# Designing a minibinder against a Bacillota ribosome-associated protein

This site on a ribosome-associated protein from Bacillota posed a largely polar problem. A binder had to fit a surface of loops and helices presenting amides, hydroxyls, basic side chains and a phenylalanine, while competing with water for hydrogen bonds. The structures and binding effects described here, however plausible, are only predictions, and none was measured.

Target sequence: MEIKINTEFITLAQMLKMADIVQSGGEAKYAVKELDIKVNDELENRRGRKLYPGDRVIVNGEHYTIV

Starting design, a 94-residue minibinder: SLIEQMAQLIVDIVTMADTEEELEEAIDDHAHQFKDVYKQYRQQNGLPITESDEEIMRRFKRLARRFVKRVGKRGREPSEKDLRELLRKVRRLL

This is the structural model for those sequences.
Amino acid sequence: MEIKINTEFITLAQMLKMADIVQSGGEAKYAVKELDIKVNDELENRRGRKLYPGDRVIVNGEHYTIV
Amino acid sequence: SLIEQMAQLIVDIVTMADTEEELEEAIDDHAHQFKDVYKQYRQQNGLPITESDEEIMRRFKRLARRFVKRVGKRGREPSEKDLRELLRKVRRLL
């Protein structure tokens, strides 16, 4: 799935909202600790992680690409 | 809409930060994002961009800090009234 952005980057929390995985930044705080999240094949648990075009995110086995 | 996206950048700061360090990081990151969206708004409306990136980000940060201070003291979530006032203030930056 492609996540289209109109800024230089988005944060992981913003991506989770855009993908409808969470409904708010408050939910993202807990989701990053509970869900299995990888950015470019490395585990990520920081909701403030910056994501740039080309980055790949895996959330509970679902694949997303920032474009 | 771009105006709603710009307002959402400020709203998100309220819910993303638990510490002062996290708050300052979110404000800085969201100011960079605001700069991009502001320029797109100006361009789409045929308006010139006369400010430097630093000026654009500074104006956002001022508004964001005021909003966070008001809403943080009153609770975790902004009210509909808070959101309407924020949108009005965001439009004044444009």

Every change was made in the binder, starting from the best design so far, called the parent sequence.

## Trial 1: Q33M and D36L

In helix 2, binder Q33 lay against target T7 and F9, hydrogen-bonding to target Q14 and the F9 backbone. Binder D36 touched target T7 and bonded to the target E8 backbone. Q33M and D36L together greatly loosened the predicted grip. No reliable binding arrangement emerged, plausibly because hydrophobic side chains could not replace those bonds, though neither change was tested alone.

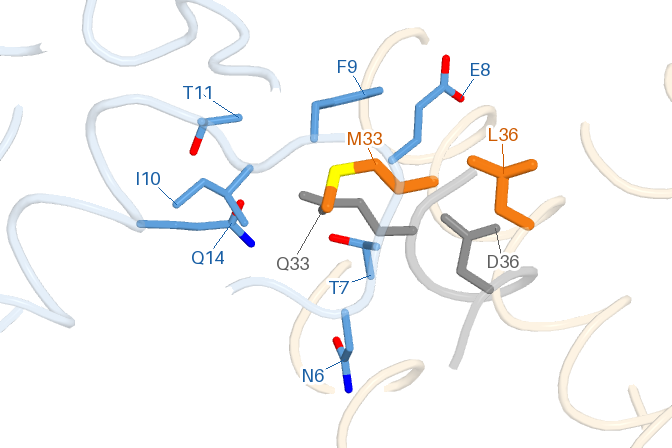
Q33M and D36L, with old side chains gray, new ones orange, and target residues including T7, E8, F9 and Q14 blue. Dashes in these pictures mark polar contacts in a single prediction; the text follows the consensus of the predictions, so the two can differ.

## Trial 2: D29F

Binder D29, in helix 2, touched target F9 and formed a salt bridge with target K50. The D29F variant's predicted binding fell far below the parent sequence's. The complex could not be modelled confidently, suggesting that an aromatic neighbour for F9 was no substitute for the charge pair.

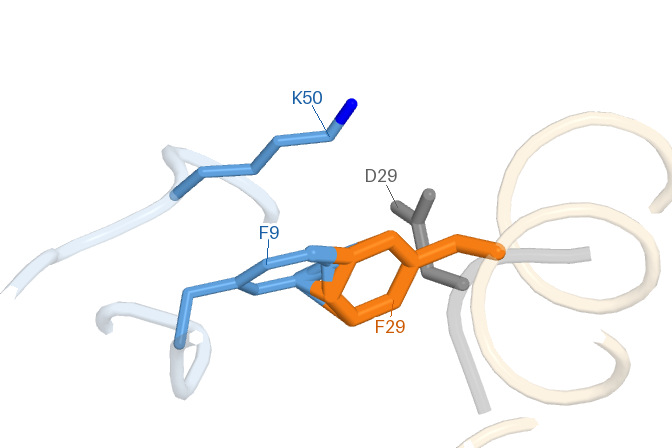
D29F beside target F9 and K50.

## Trial 3: V37P

Binder V37, in helix 2, only grazed target N6 and T7. In the presence of V37P, computed binding appeared sharply diminished. The binder's placement became uncertain. Proline lacks a backbone amide hydrogen and probably distorted the helix carrying binder Q33, D36 and Q40.

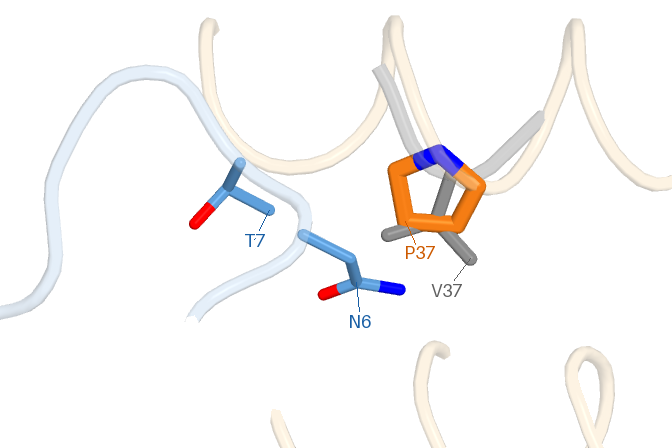
V37P laid onto the earlier design's pose, near target N6 and T7.

## Trial 4: Q33W

Q33W replaced the binder glutamine that bonded to target Q14 and the F9 backbone. Against the parent sequence, the prediction was far worse. No dependable complex was found. Tryptophan, like methionine, probably could not reproduce the amide's hydrogen bonding, and its bulk may have added crowding.

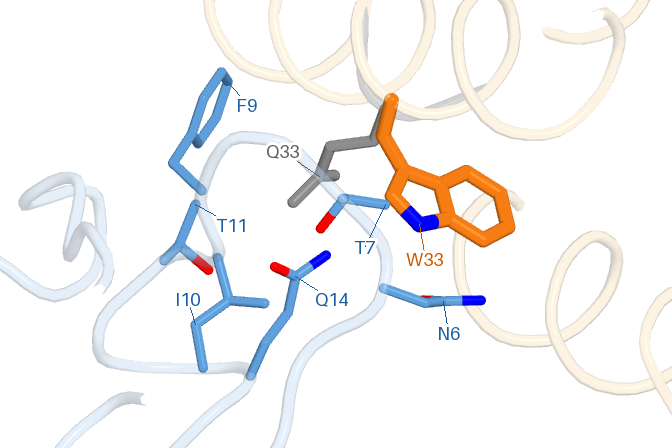
Q33W laid onto the earlier design's pose, near target T7, F9 and Q14.

## Trial 5: T15I and E22D

Binder T15, in helix 1, rested on target G25, while binder E22, in helix 2, paired with target R47. With T15I and E22D in place, the binder was predicted to underperform the parent sequence. I15 still touched G25, but D22 made no stable contact, and binder D18 also lost its salt bridge to R47. The shorter acid may have fallen out of reach, although the changes' effects could not be separated.

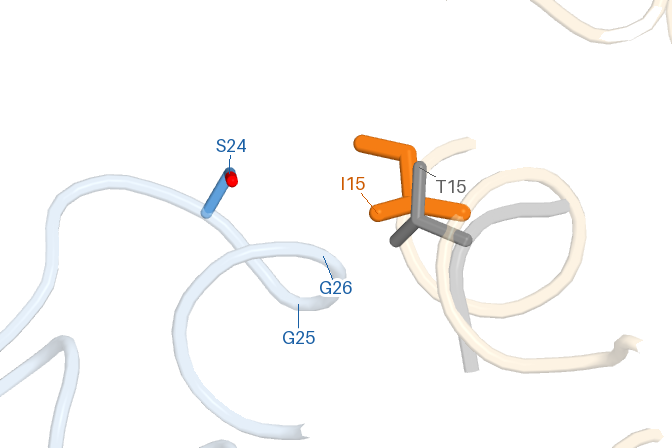
T15I beside target S24, G25 and G26.

## Trial 6: M16S and R74Q

Binder loop residue M16 touched target T11 and made a backbone hydrogen bond to target R47, while binder R74, in helix 3, had no persistent target contact. M16S and R74Q tightened the modelled grip, and both were carried forward.

S16 kept the backbone bond but gave up T11. Binder D12 gained a hydrogen bond to target Q14, and binder T15 gained contact with target G26 and a backbone bond to R47. The smaller serine may have let helix 1 settle closer, though a contribution from R74Q could not be excluded.

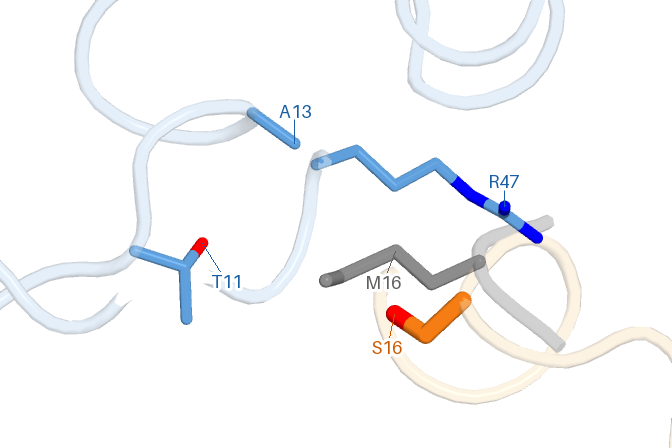
M16S near target T11, A13 and R47.

## Trial 7: H32K

Binder H32, in helix 2, leaned on target F9. The H32K variant outperformed the parent sequence in predicted binding and replaced it. K32 still lay against F9, perhaps fitting the ring better with its flexible hydrocarbon stem. It also brought a like charge near target K50, so the contacts did not fully explain the gain.

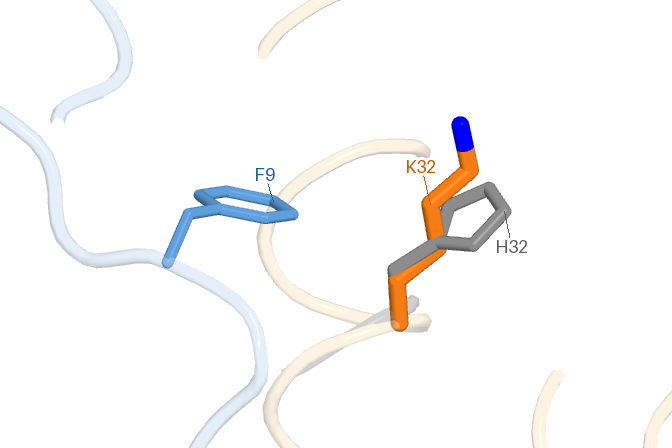
H32K beside target F9.

## Trial 8: Q44R

Binder Q44, in helix 2, had no lasting contact with the target. With Q44R present, computed binding appeared essentially unaffected, and the change was not kept. Arginine found no partner either, which probably explained the indifference.

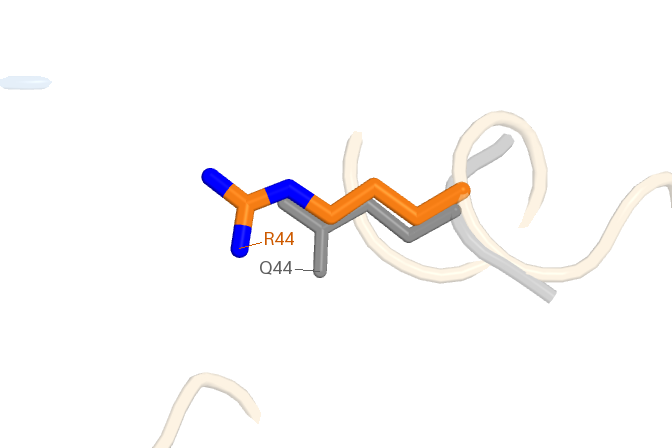
Q44R, with no target residue close enough to draw.

## Trial 9: D12L

Binder D12, in helix 1, hydrogen-bonded to target Q14 and formed a salt bridge with target K17. The prediction for D12L was far worse than for the parent sequence. No credible placement remained, presumably because leucine could supply neither polar interaction.

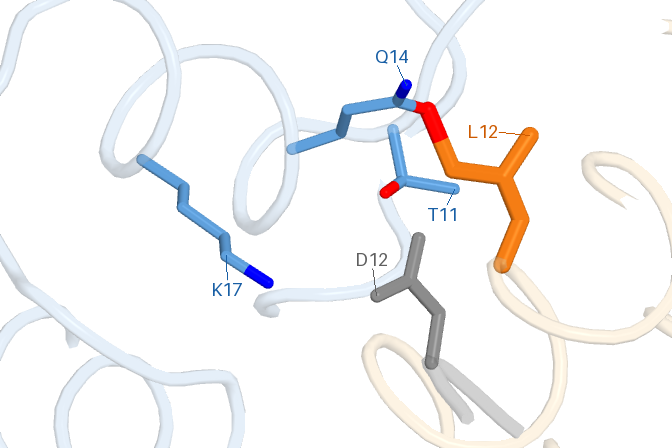
D12L near target T11, Q14 and K17.

## Trial 10: S16N and Q40T

Binder S16 made a backbone bond to target R47. Binder Q40, in helix 2, lay against target N6 and bonded to its side chain and backbone. With S16N and Q40T in place, the binder was expected to trail the parent sequence by a wide margin.

N16 kept the backbone bond and binder E22 regained its pairing with R47, but T40 lost N6. Binder D12 also lost target Q14, and binder T15 lost target G26. Threonine was probably too short, while asparagine may have unseated helix 1.

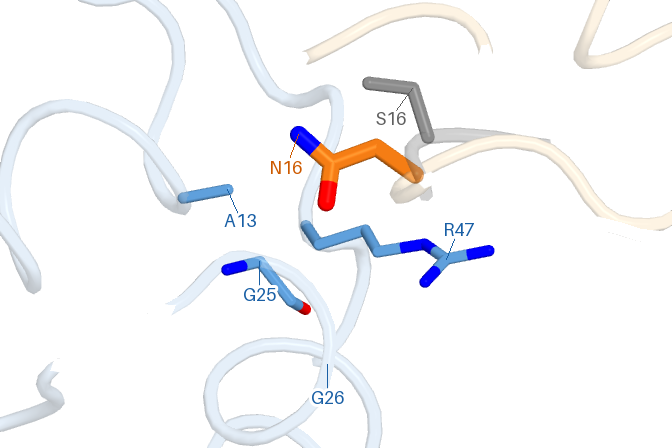
S16N near target A13, G25, G26 and R47.

## Trial 11: L2M and K61R

Binder L2, in helix 1, brushed target N6, and binder K61, in helix 3, made no sustained contact. L2M and K61R loosened the predicted grip. Neither new residue engaged the target, and binder D12 lost its bond to target Q14. The effect seemed indirect and could not be assigned to either change.

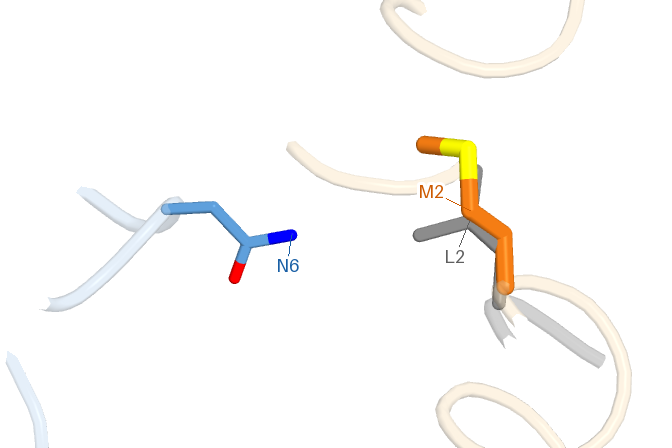
L2M near target N6.

## Trial 12: E77K

Binder loop residue E77 skimmed target S24, G25 and G26. In modelled binding, the E77K variant greatly underperformed the parent sequence. K77 held no stable contact, and the bond from binder D12 to target Q14 disappeared. Charge reversal near a basic surface may have been costly, but direct contacts explained little.

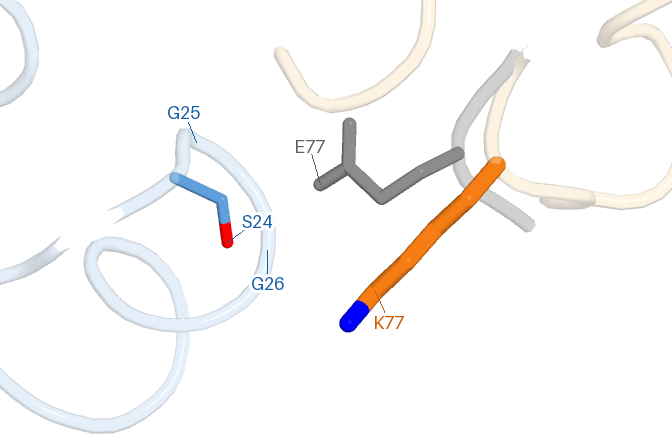
E77K near target S24, G25 and G26.

## Trial 13: L9V

Binder L9, in helix 1, made only glancing contact with target Q14. In the presence of L9V, predicted binding appeared severely diminished. No trustworthy arrangement emerged. So light a contact hardly explained this, but the smaller, beta-branched valine may have weakened the helix or its packing within the binder.

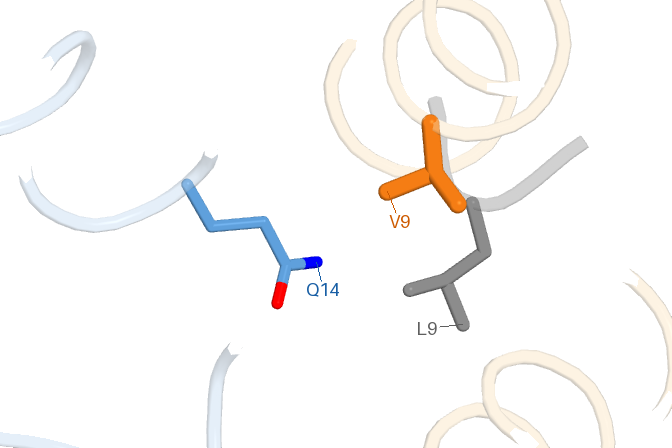
L9V near target Q14.

## Trial 14: N45H

Binder N45, in helix 2, had no regular partner on the target. N45H was computed to be roughly equivalent to the parent sequence, which was retained. Histidine likewise stayed unengaged, consistent with a position outside the interface.

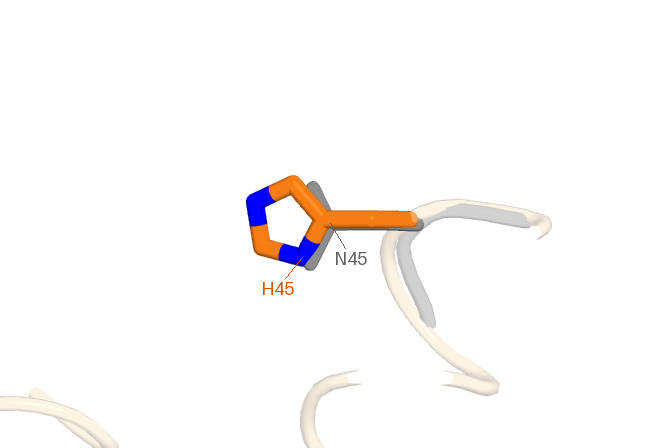
N45H, with no target residue near enough to show.

## Trial 15: D12A

D12A removed the binder carboxylate that engaged target Q14 and K17. With it in place, the binder was predicted to fall far short of the parent sequence. The complex was again uncertain. Since small alanine fared like bulky leucine, the missing carboxylate was a likelier cause than crowding.

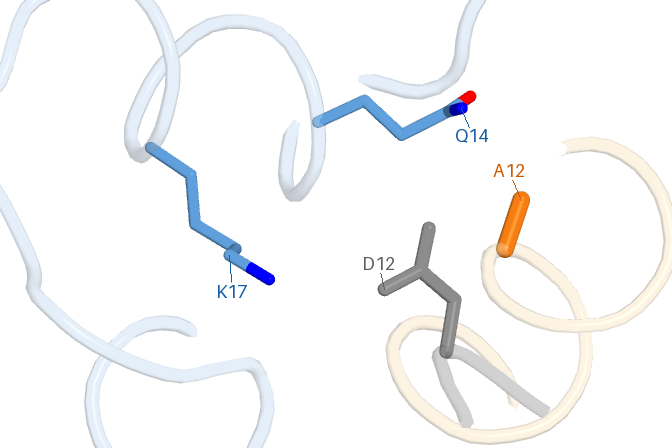
D12A beside target Q14 and K17.

## Trial 16: K32Y

Binder K32 rested on target F9, close to target K50. K32Y greatly loosened the computed grip. Tyrosine kept F9, removed the like charge, and both touched and hydrogen-bonded to target E8, yet binder D12 lost target Q14. The large ring may have made local contacts at the expense of the overall fit.

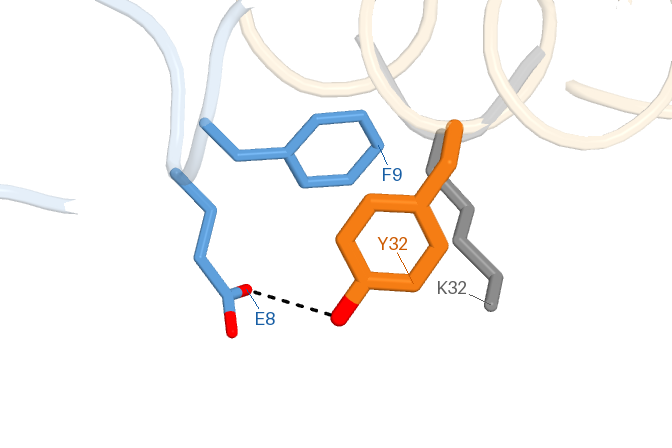
K32Y beside target E8 and F9.

## Trial 17: H30Y

Binder H30, in helix 2, lightly touched target T11 and Q14. The H30Y variant's predicted binding underperformed the parent sequence's. Tyrosine pressed against both residues and hydrogen-bonded to T11, while binder D12 lost its bond to Q14. The larger ring perhaps nudged that glutamine away from D12.

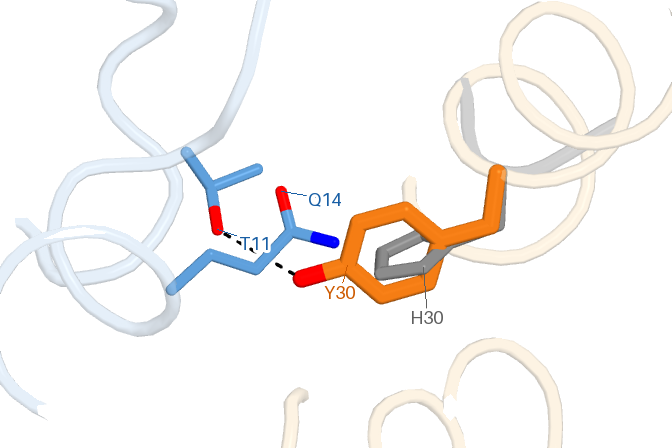
H30Y beside target T11 and Q14.

## Trial 18: Q40T

Q40T alone replaced the binder glutamine that held target N6 by its side chain and backbone. In its presence, modelled binding appeared diminished. T40 made no lasting contact, probably for lack of reach. The loss was smaller than in trial 10, implying that S16N had added to the damage there.

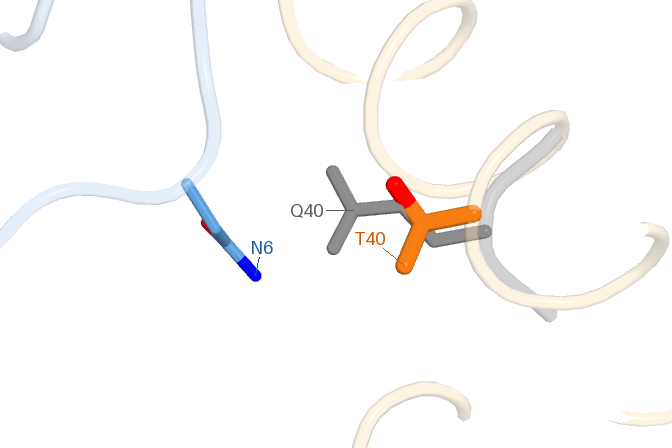
Q40T near target N6.

## The final design

The best design came from trial 7 and carried M16S, R74Q and H32K. It was predicted to bind far better than the starting design, with a confidently modelled interface.

Final sequence: SLIEQMAQLIVDIVTSADTEEELEEAIDDHAKQFKDVYKQYRQQNGLPITESDEEIMRRFKRLARRFVKRVGKQGREPSEKDLRELLRKVRRLL

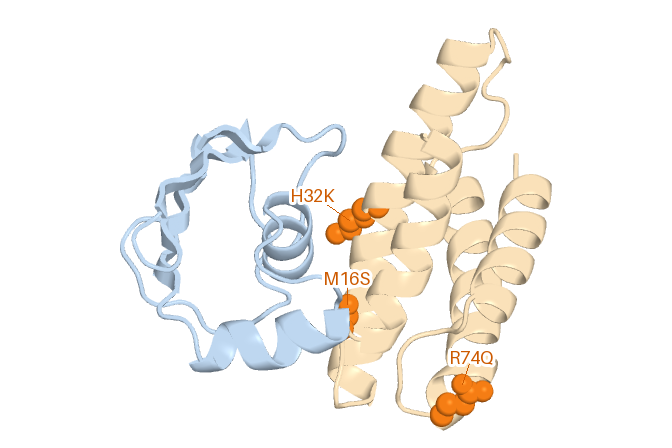
The final complex, with the target pale blue, the binder pale orange and side chains that differ from the start as orange spheres.

## What the target wants from a binder

Along binder helix 1 and the following loop, the predictions favored an acid at position 12 for target Q14 and K17, threonine at 15 against target G25 and G26, and a small serine at 16 beside target R47. The best model also retained binder D18 paired with target K29 and R47, and binder Q5 bonded to target N6, though neither was varied.

Along helix 2, they favored an acid at 29 for target K50 and a flexible lysine at 32 against target F9. Polar Q33, D36 and Q40 supplied hydrogen bonds to the target loop from N6 to F9, including its backbone.

The predictions disfavored hydrophobic replacements for these polar contacts, shorter side chains at binder positions 9 and 40, proline at 37, lysine at 77, and tyrosine at 30 or 32. Added local contacts did not guarantee better computed binding, and loss of the bond between binder D12 and target Q14 was a recurring warning sign.